An isoleucine at the start of a short helix stood out in the binding site of this target, a bacterial helix-turn-helix domain protein. The starting design, a minibinder of 92 residues, gathered side chains from its second and fifth helices around it, on a hydrophobic surface bordered by aspartates. All structures and outcomes here were computed, and none was measured in the laboratory.

Target sequence: MPVIDVKATGNNIKNIIRSKGFKISDVQARCGFNTPQAIFKWMRGDAVPTIDNLIILADMFDTPIDKIIIVTRI

Starting binder: SSSFDFEKFKKKVAKRFKKSGGKMIETLIALFYSNGYDKLAELFEKGLNDKKARKEFFKEFYKLLKKIMPKNPEAALFLLLLVFLSFKEASQ

The two are predicted to dock like this:
């Protein structure tokens, strides 16, 4: 059964933001968030981005969803 | 101004799907579960090999698209194309 590794996904999002030279405010603006709190939750591993936000991230990062989300089998 | 090129968008999505090496299907299953769409995830998995389950999947999937479309029409279209490509690959 494929499941999301929430912590690994959060670390990966953080690494992509840094390596691509984005600021948290860039991601916040693109997703239309009033605060950066959802982004911090993703990066901490407290939440997975919803499907609609993942599509925004995939376009912004020029990175396929399956390279953003870390999936393991159990 | 902003004109939408559906053929260019479709090619971009197909290219990303092909690049996934089939991993996109597992990712979609995991995403449906993580968003609380367990029935949709189960039907998607079954629908890969069962045309009746695929039909039932689209009944439930329509509910998700209706929820996403007003907020993010491009996201809804992207998701629909990924689902279509997943079923197409499974049929090969």
């Amino acid at each position: 059964m494929p499941v999301i590794d929430v912590k690994a996904t959060g670390n990966n999002i953080k690494n992509i933001i840094r390596s691509k030279g984005f600021k948290i405010s860039d991601v916040q603006a693109r997703c239309g968030f009033n605060t950066p709190q959802a982004i911090f939750k993703w990066m901490r591993g407290d939440a997975v981005p919803t499907i609609d936000n993942l599509i925004i991230l995939a376009d912004m990062f020029d990175t396929p969803i399956d390279k953003i989300i870390i999936v393991t089998r159990i | 101004s902003s004109s939408f090129d559906f053929e260019k968008f479709k090619k971009k999505v197909a290219k990303r799907f092909k690049k996934s090496g089939g991993k996109m299907i597992e990712t979609l299953i995991a995403l449906f579960y993580s968003n609380g769409y367990d029935k949709l995830a189960e039907l998607f998995e079954k629908g890969l090999n069962d045309k009746k389950a695929r039909k039932e999947f689209f009944k439930e999937f329509y509910k998700l698209l209706k929820k996403i479309m007003p907020k993010n029409p491009e996201a809804a279209l992207f998701l629909l194309l990924l689902v279509f490509l997943s079923f197409k690959e499974a049929s090969q």

Each mutant was made from the template, meaning the best design up to that point, and every swap was in the binder.

## Mutant 1: I29Y/S34L

I29Y/S34L reduced predicted binding relative to the starting design. In the binder's second helix, I29 had rested on target P2, while S34 only grazed target I4 and V48. The mutant could not be placed reliably, so its contacts were unknown. Both new side chains were larger and may have crowded the target's N-terminal strand.

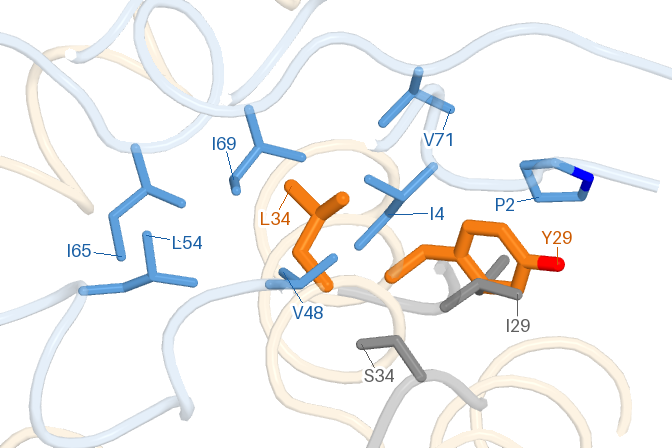
I29Y/S34L laid onto the template's pose near target P2, I4 and V48, with old side chains gray, new ones orange and target residues blue. In every panel, a dashed line is a polar contact in that particular model; the description keeps to bonds found in a majority of the models.

## Mutant 2: F32L/A75P

F32L/A75P was predicted to bind worse. Binder F32 had leaned on target I51, and A75 on target D52 and I55, but no dependable complex emerged for the mutant. Proline lacks a backbone amide hydrogen and may have distorted the fifth helix, although loss of the aromatic ring at 32 could also have contributed.

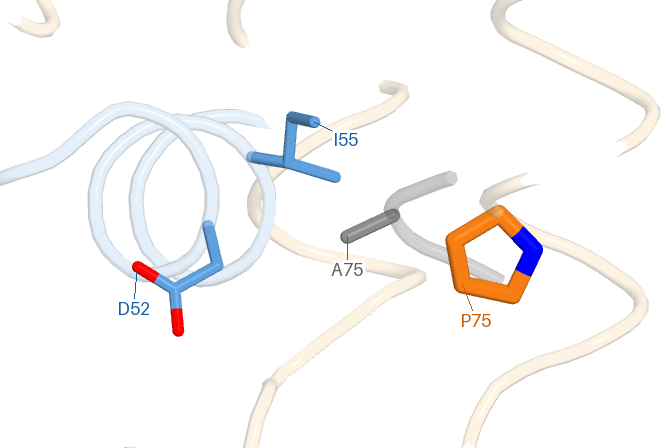
A75P on the template's pose, beside target D52 and I55.

## Mutant 3: K23H/N72R

With K23H/N72R, predicted binding was essentially unchanged. Both loop positions had been only marginally in touch with the target. H23 now lay against target D66, while R72 formed a salt bridge with target D52, hydrogen-bonded to target N53 and the C31 backbone, and met target I56. The added contacts brought no net benefit, perhaps because exposed polar groups are already well served by water. Neither swap was kept.

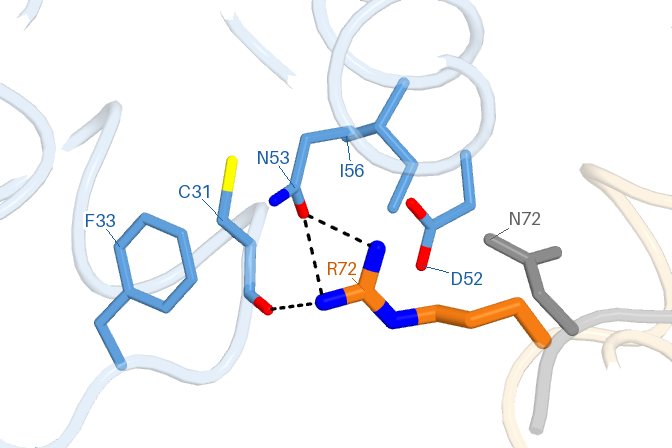
N72R with target C31, D52, N53 and I56.

## Mutant 4: A30M/S34W

Predicted affinity was lower for A30M/S34W. The small binder A30 had nestled among target P2, V3, I4 and V71, with S34 a helical turn away. The mutant's placement was uncertain, but methionine and tryptophan plausibly demanded more room than existed between the helix and the target's strands.

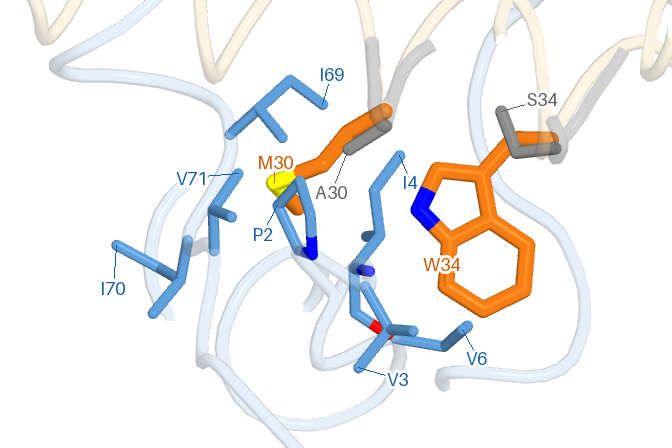
A30M/S34W superimposed on the template's pose, by target P2, V3, I4 and V71.

## Mutant 5: R16M/I29V

R16M/I29V was predicted to be harmful. Methionine could not reproduce the salt bridge from binder R16 to target D62, and valine shortened the side chain that had reached target P2. Without a trustworthy model of the complex, it remained unclear whether either of those contacts accounted for the decline.

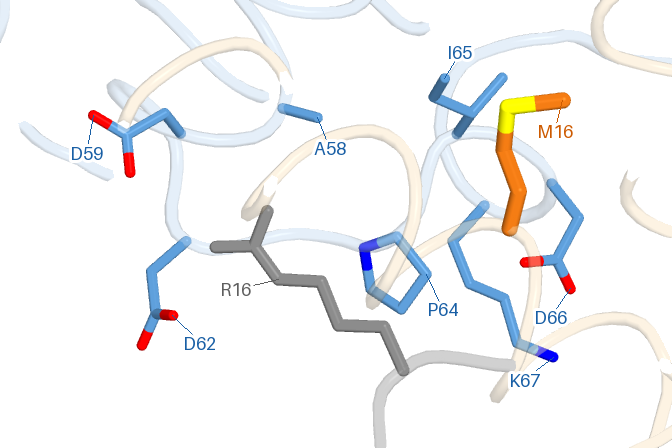
R16M on the template's pose, near target A58, D59, D62 and P64.

## Mutant 6: R16Y/L31W

Predicted binding was weaker with R16Y/L31W, and the starting design remained the template. Tyrosine removed the charge facing target D62, while tryptophan put a broad ring where binder L31 had fitted against target I51 and L54. Crowding at 31 was a reasonable suspicion, though the mutant had no reliable pose to confirm it.

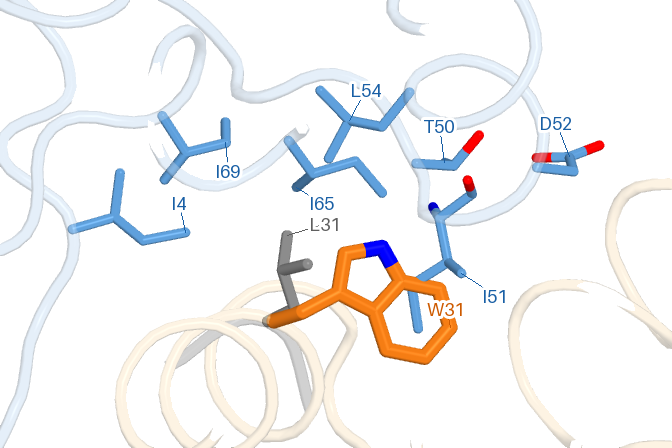
L31W overlaid on the template's pose, among target I4, I51, L54 and I69.

## Mutant 7: N35Q/F78W

N35Q/F78W improved predicted binding and became the template. Binder N35 had simply rested on target I51. Glutamine, longer by one methylene, lay against target T50 and I51 and hydrogen-bonded to the target backbone at P49 and I51. At binder position 78, tryptophan stayed on target I55 but gave up phenylalanine's contact with target I65. The amide's extra reach seemed the likelier source of the gain, but neither swap was tested alone.

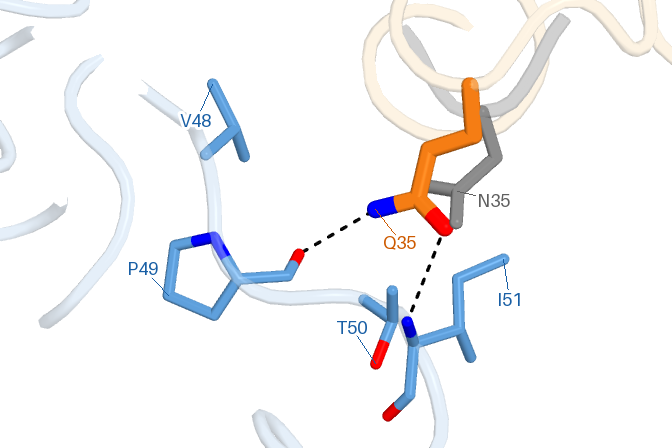
N35Q beside target P49, T50 and I51.

## Mutant 8: L28F/W78Y

Predicted affinity was much higher with L28F/W78Y, and both swaps were carried forward. Tyrosine sat on target I55 as tryptophan had, and neither residue at binder position 28 touched the target consistently. Elsewhere, binder R16 settled against target A58, D62 and T63, while binder M24 left target I65. Contacts at the swapped positions did not explain so large a gain; the new rings may have adjusted how the binder's helices fitted together.

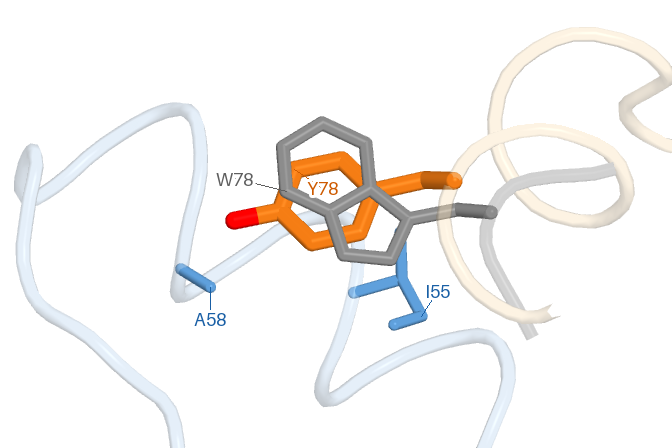
W78Y with target I55 and A58.

## Mutant 9: Y37L/N72H

Y37L/N72H was predicted to bind worse than the new template. Binder Y37 had covered part of target I51, which leucine scarcely reached. H72 met target D52 and I56, where asparagine had only brushed the latter. As with arginine earlier, extra contact from position 72 came without an overall gain, and here it may have been outweighed by poorer coverage of target I51.

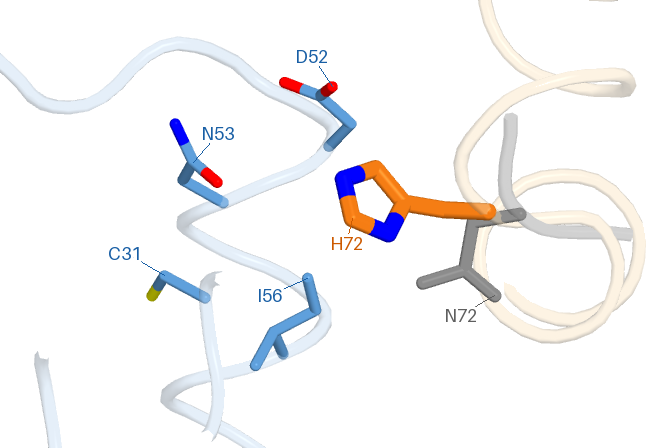
N72H near target D52, N53 and I56.

## Mutant 10: K23R/L31K

K23R/L31K sharply reduced predicted binding. In the template, binder L31 lay among target I4, L54 and I69, and binder K23 touched target D66 and hydrogen-bonded to it through its own backbone. No credible arrangement was found for the mutant. Since arginine preserved the charge at 23, the likelier problem was lysine at 31, whose charge would be costly to bury among hydrophobic side chains.

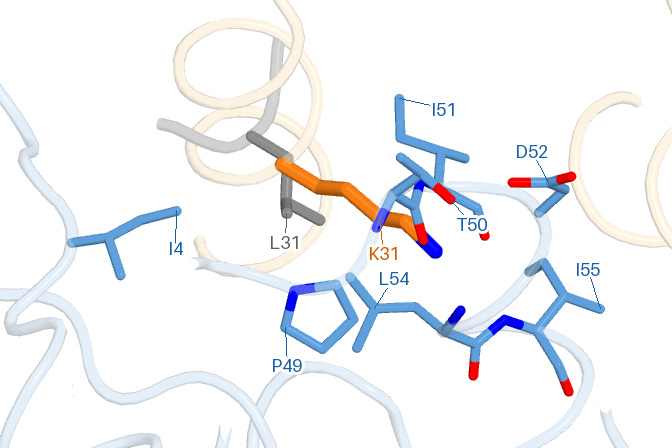
L31K on the template's pose, facing target I4, I51 and L54.

## Mutant 11: E26R/L79A

E26R/L79A was predicted to be very harmful. Binder E26 had formed a salt bridge with target R73; arginine retained the packing against target P2 and V71 but brought like charges together. Alanine at 79 lost leucine's hold on target I51 and only skimmed target I55. The backbone hydrogen bonds from binder G21 and G22 to target D66 also disappeared. Repulsion and lost hydrophobic contact could both have mattered.

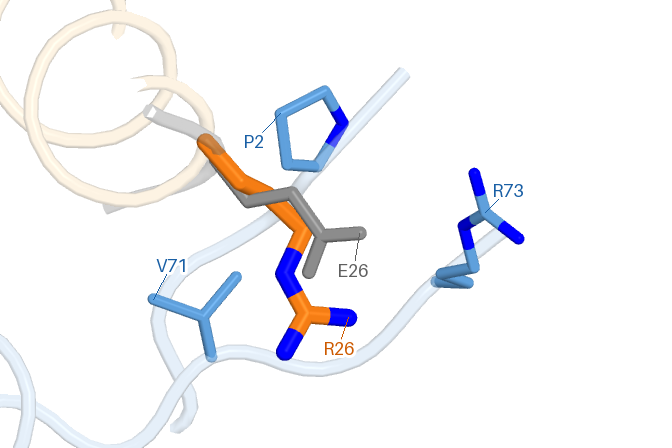
E26R with target P2, V71 and R73.

## Mutant 12: R16Q/V83I

Predicted binding was stronger with R16Q/V83I, which became the template. Binder R16 had by then formed salt bridges with target D59 and D62. Glutamine surrendered them, remained against target A58, T63 and P64, and hydrogen-bonded to the A58 backbone, so a positive charge was evidently dispensable here.

Binder position 83 had no lasting target contact before or after. However, binder F28 now reached target I65 and binder Y78 reached target D59, suggesting a small resettling to which either swap might have contributed.

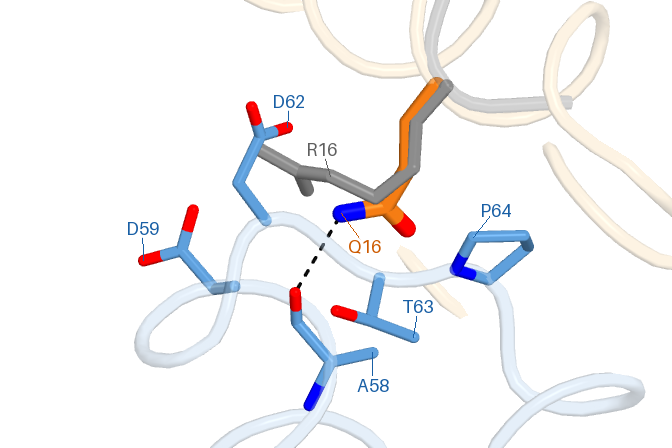
R16Q among target A58, D59, D62, T63 and P64.

## Mutant 13: K19L/Y37F

K19L/Y37F had much lower predicted affinity. Binder K19 had paired with target D62, lain on target P64 and made a backbone hydrogen bond to target K67, while binder Y37 rested on target I51. The mutant's pose was unresolved. Leucine could not supply the salt bridge, which may have mattered more with R16 gone, but a role for the missing tyrosine hydroxyl could not be excluded.

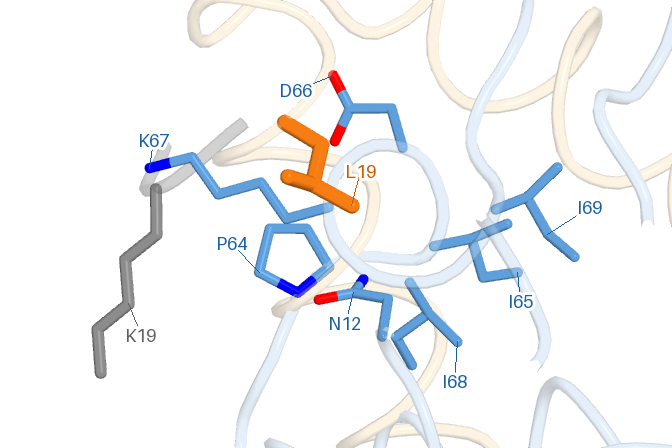
K19L laid onto the template's pose, near target P64, D66 and K67.

## Mutant 14: F32M/L79F

F32M/L79F was predicted to bind far worse. Methionine at 32 did not sustain the ring's contact with target I51, whereas F79 touched target I51 and I55 just as leucine had. Farther away, binder Q16 lost target A58, and binder K12 switched its salt bridge from target D59 to D62. Moving bulk from one side chain near target I51 to another may have shifted the binder as a whole.

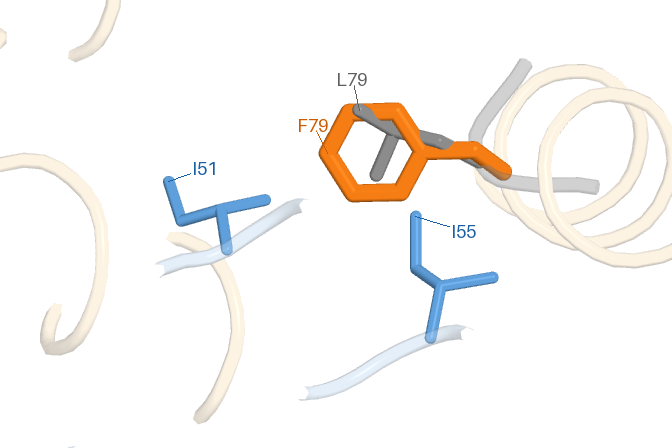
L79F against target I51 and I55.

## Mutant 15: K19G/T27P

Predicted binding was greatly reduced by K19G/T27P. Glycine removed the salt bridge to target D62 and hardly touched target P64 and K67. Binder T27 had fitted among target I65, D66, I69 and V71, of which proline retained only D66, and binder S20 lost its hydrogen bond to that aspartate. Glycine and proline both tend to destabilize helices, which may have compounded the direct losses.

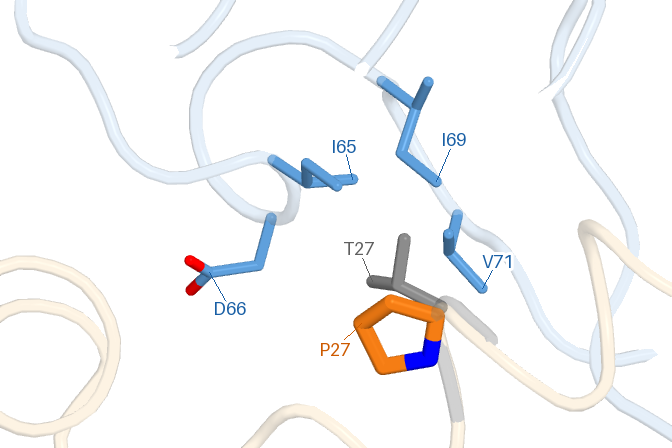
T27P with target I65, D66, I69 and V71.

## Mutant 16: G21K/T27F

G21K/T27F made predicted binding much weaker. Binder G21 had offered a backbone hydrogen bond to target D66, whereas lysine made no stable contact, perhaps because the loop relied on glycine's flexibility. F27 kept target I65, D66 and I69 but lost V71. Binder Q16 also came away from target A58 and T63, and fresh contacts elsewhere, including binder L31 on target I51, did not compensate.

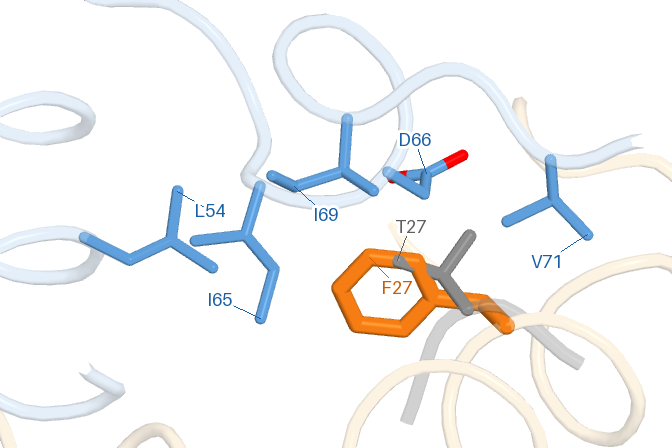
T27F amid target L54, I65, D66, I69 and V71.

## Mutant 17: E26R/L82F

For E26R/L82F, predicted affinity was far lower. Binder E26 had lain on target P2, which arginine only grazed, and phenylalanine at 82 lost even leucine's faint contact with target I55 and I65. Binder Q16 again parted from target A58 and T63. Arginine may have been unwelcome near target R73, as seen earlier, or the larger ring may have disturbed the binder's own packing.

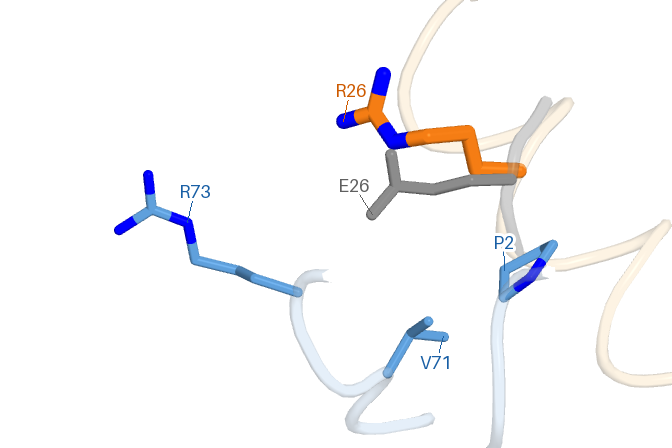
E26R beside target P2, V71 and R73.

## Mutant 18: K12R/F28A

K12R/F28A was predicted to be strongly harmful. Arginine preserved the salt bridge to target D59, but alanine at 28 no longer reached target I65. Binder Q35 also lost its hydrogen bond to the target I51 backbone, and binder Y78 left target D59. The pattern suggested that the F28 ring braced the surrounding interface, although its effect was never isolated.

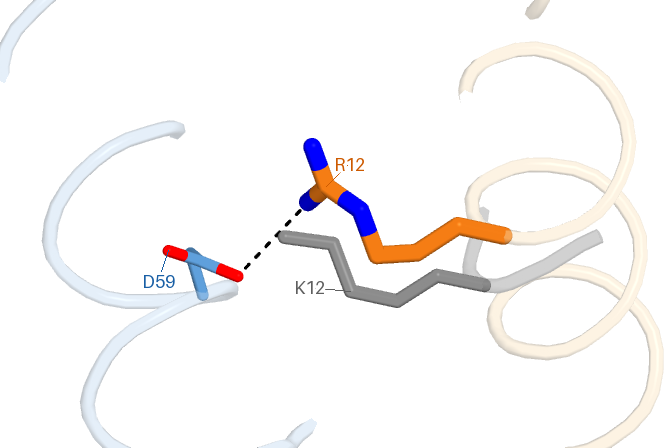
K12R facing target D59.

## Mutant 19: I29L/I68N

I29L/I68N was predicted to bind much worse, and the template stayed as it was. Leucine at 29 maintained the contact with target P2, while asparagine at 68 lost isoleucine's contact with target D52. Binder T27 slipped off target V71, and binder Q35 lost target T50 and its bond to the P49 backbone. A polar residue in the fourth helix may have loosened the fold, though the altered branching at 29 could have contributed.

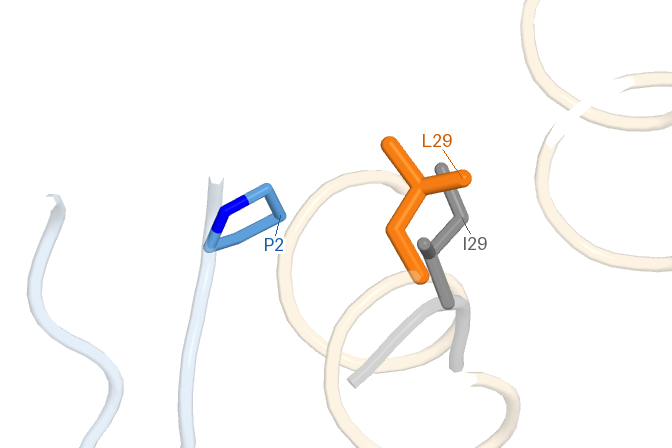
I29L next to target P2.

## The best design

The best design was mutant 12, whose predicted binding was far stronger than that of the starting design and whose interface was modelled with confidence. It carried R16Q/L28F/N35Q/F78Y/V83I, with position 78 having passed through tryptophan.

Final binder: SSSFDFEKFKKKVAKQFKKSGGKMIETFIALFYSQGYDKLAELFEKGLNDKKARKEFFKEFYKLLKKIMPKNPEAALYLLLLIFLSFKEASQ

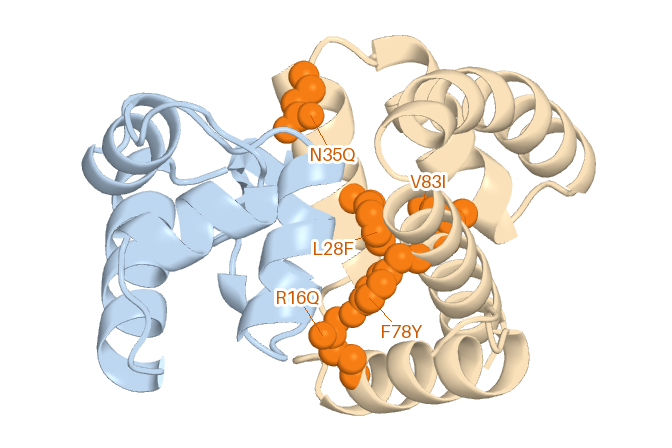
The whole final complex, with the target pale blue, the binder pale orange and the side chains of R16Q/L28F/N35Q/F78Y/V83I as orange spheres.

## What the target wanted from a binder

Because swaps always came in pairs, the preferences at single positions remained inferences. The predictions favored a closely fitted, mostly hydrophobic second helix: compact T27 against target I65, I69 and V71, small A30 against the target's N-terminal strand, aliphatic L31 among target I4, L54 and I69, and aromatic F28 by target I65. Binder F32, Y37 and L79 covered target I51, binder A75, Y78 and L79 covered target I55, and binder I68 lay against target D52.

Around that core, the favored designs used glutamines at binder positions 16 and 35 to reach the target's backbone, and lysines at 12 and 19 to pair with target D59 and D62. The binder's glycine-containing loop from S20 to K23 held target D66, largely through backbone hydrogen bonds.

The predictions argued against bulky residues at binder positions 27, 30, 31 and 34, positive charge at 26 or 31, proline in the contacting helices, and replacing K19 or G21. Smaller side chains at 28, 32, 37 or 79 and a polar one at 68 also accompanied weaker predicted binding, while extra contacts from position 72 brought no evident reward. Overall, they favored snug hydrophobic packing that left the polar groups at the rim within reach of their partners.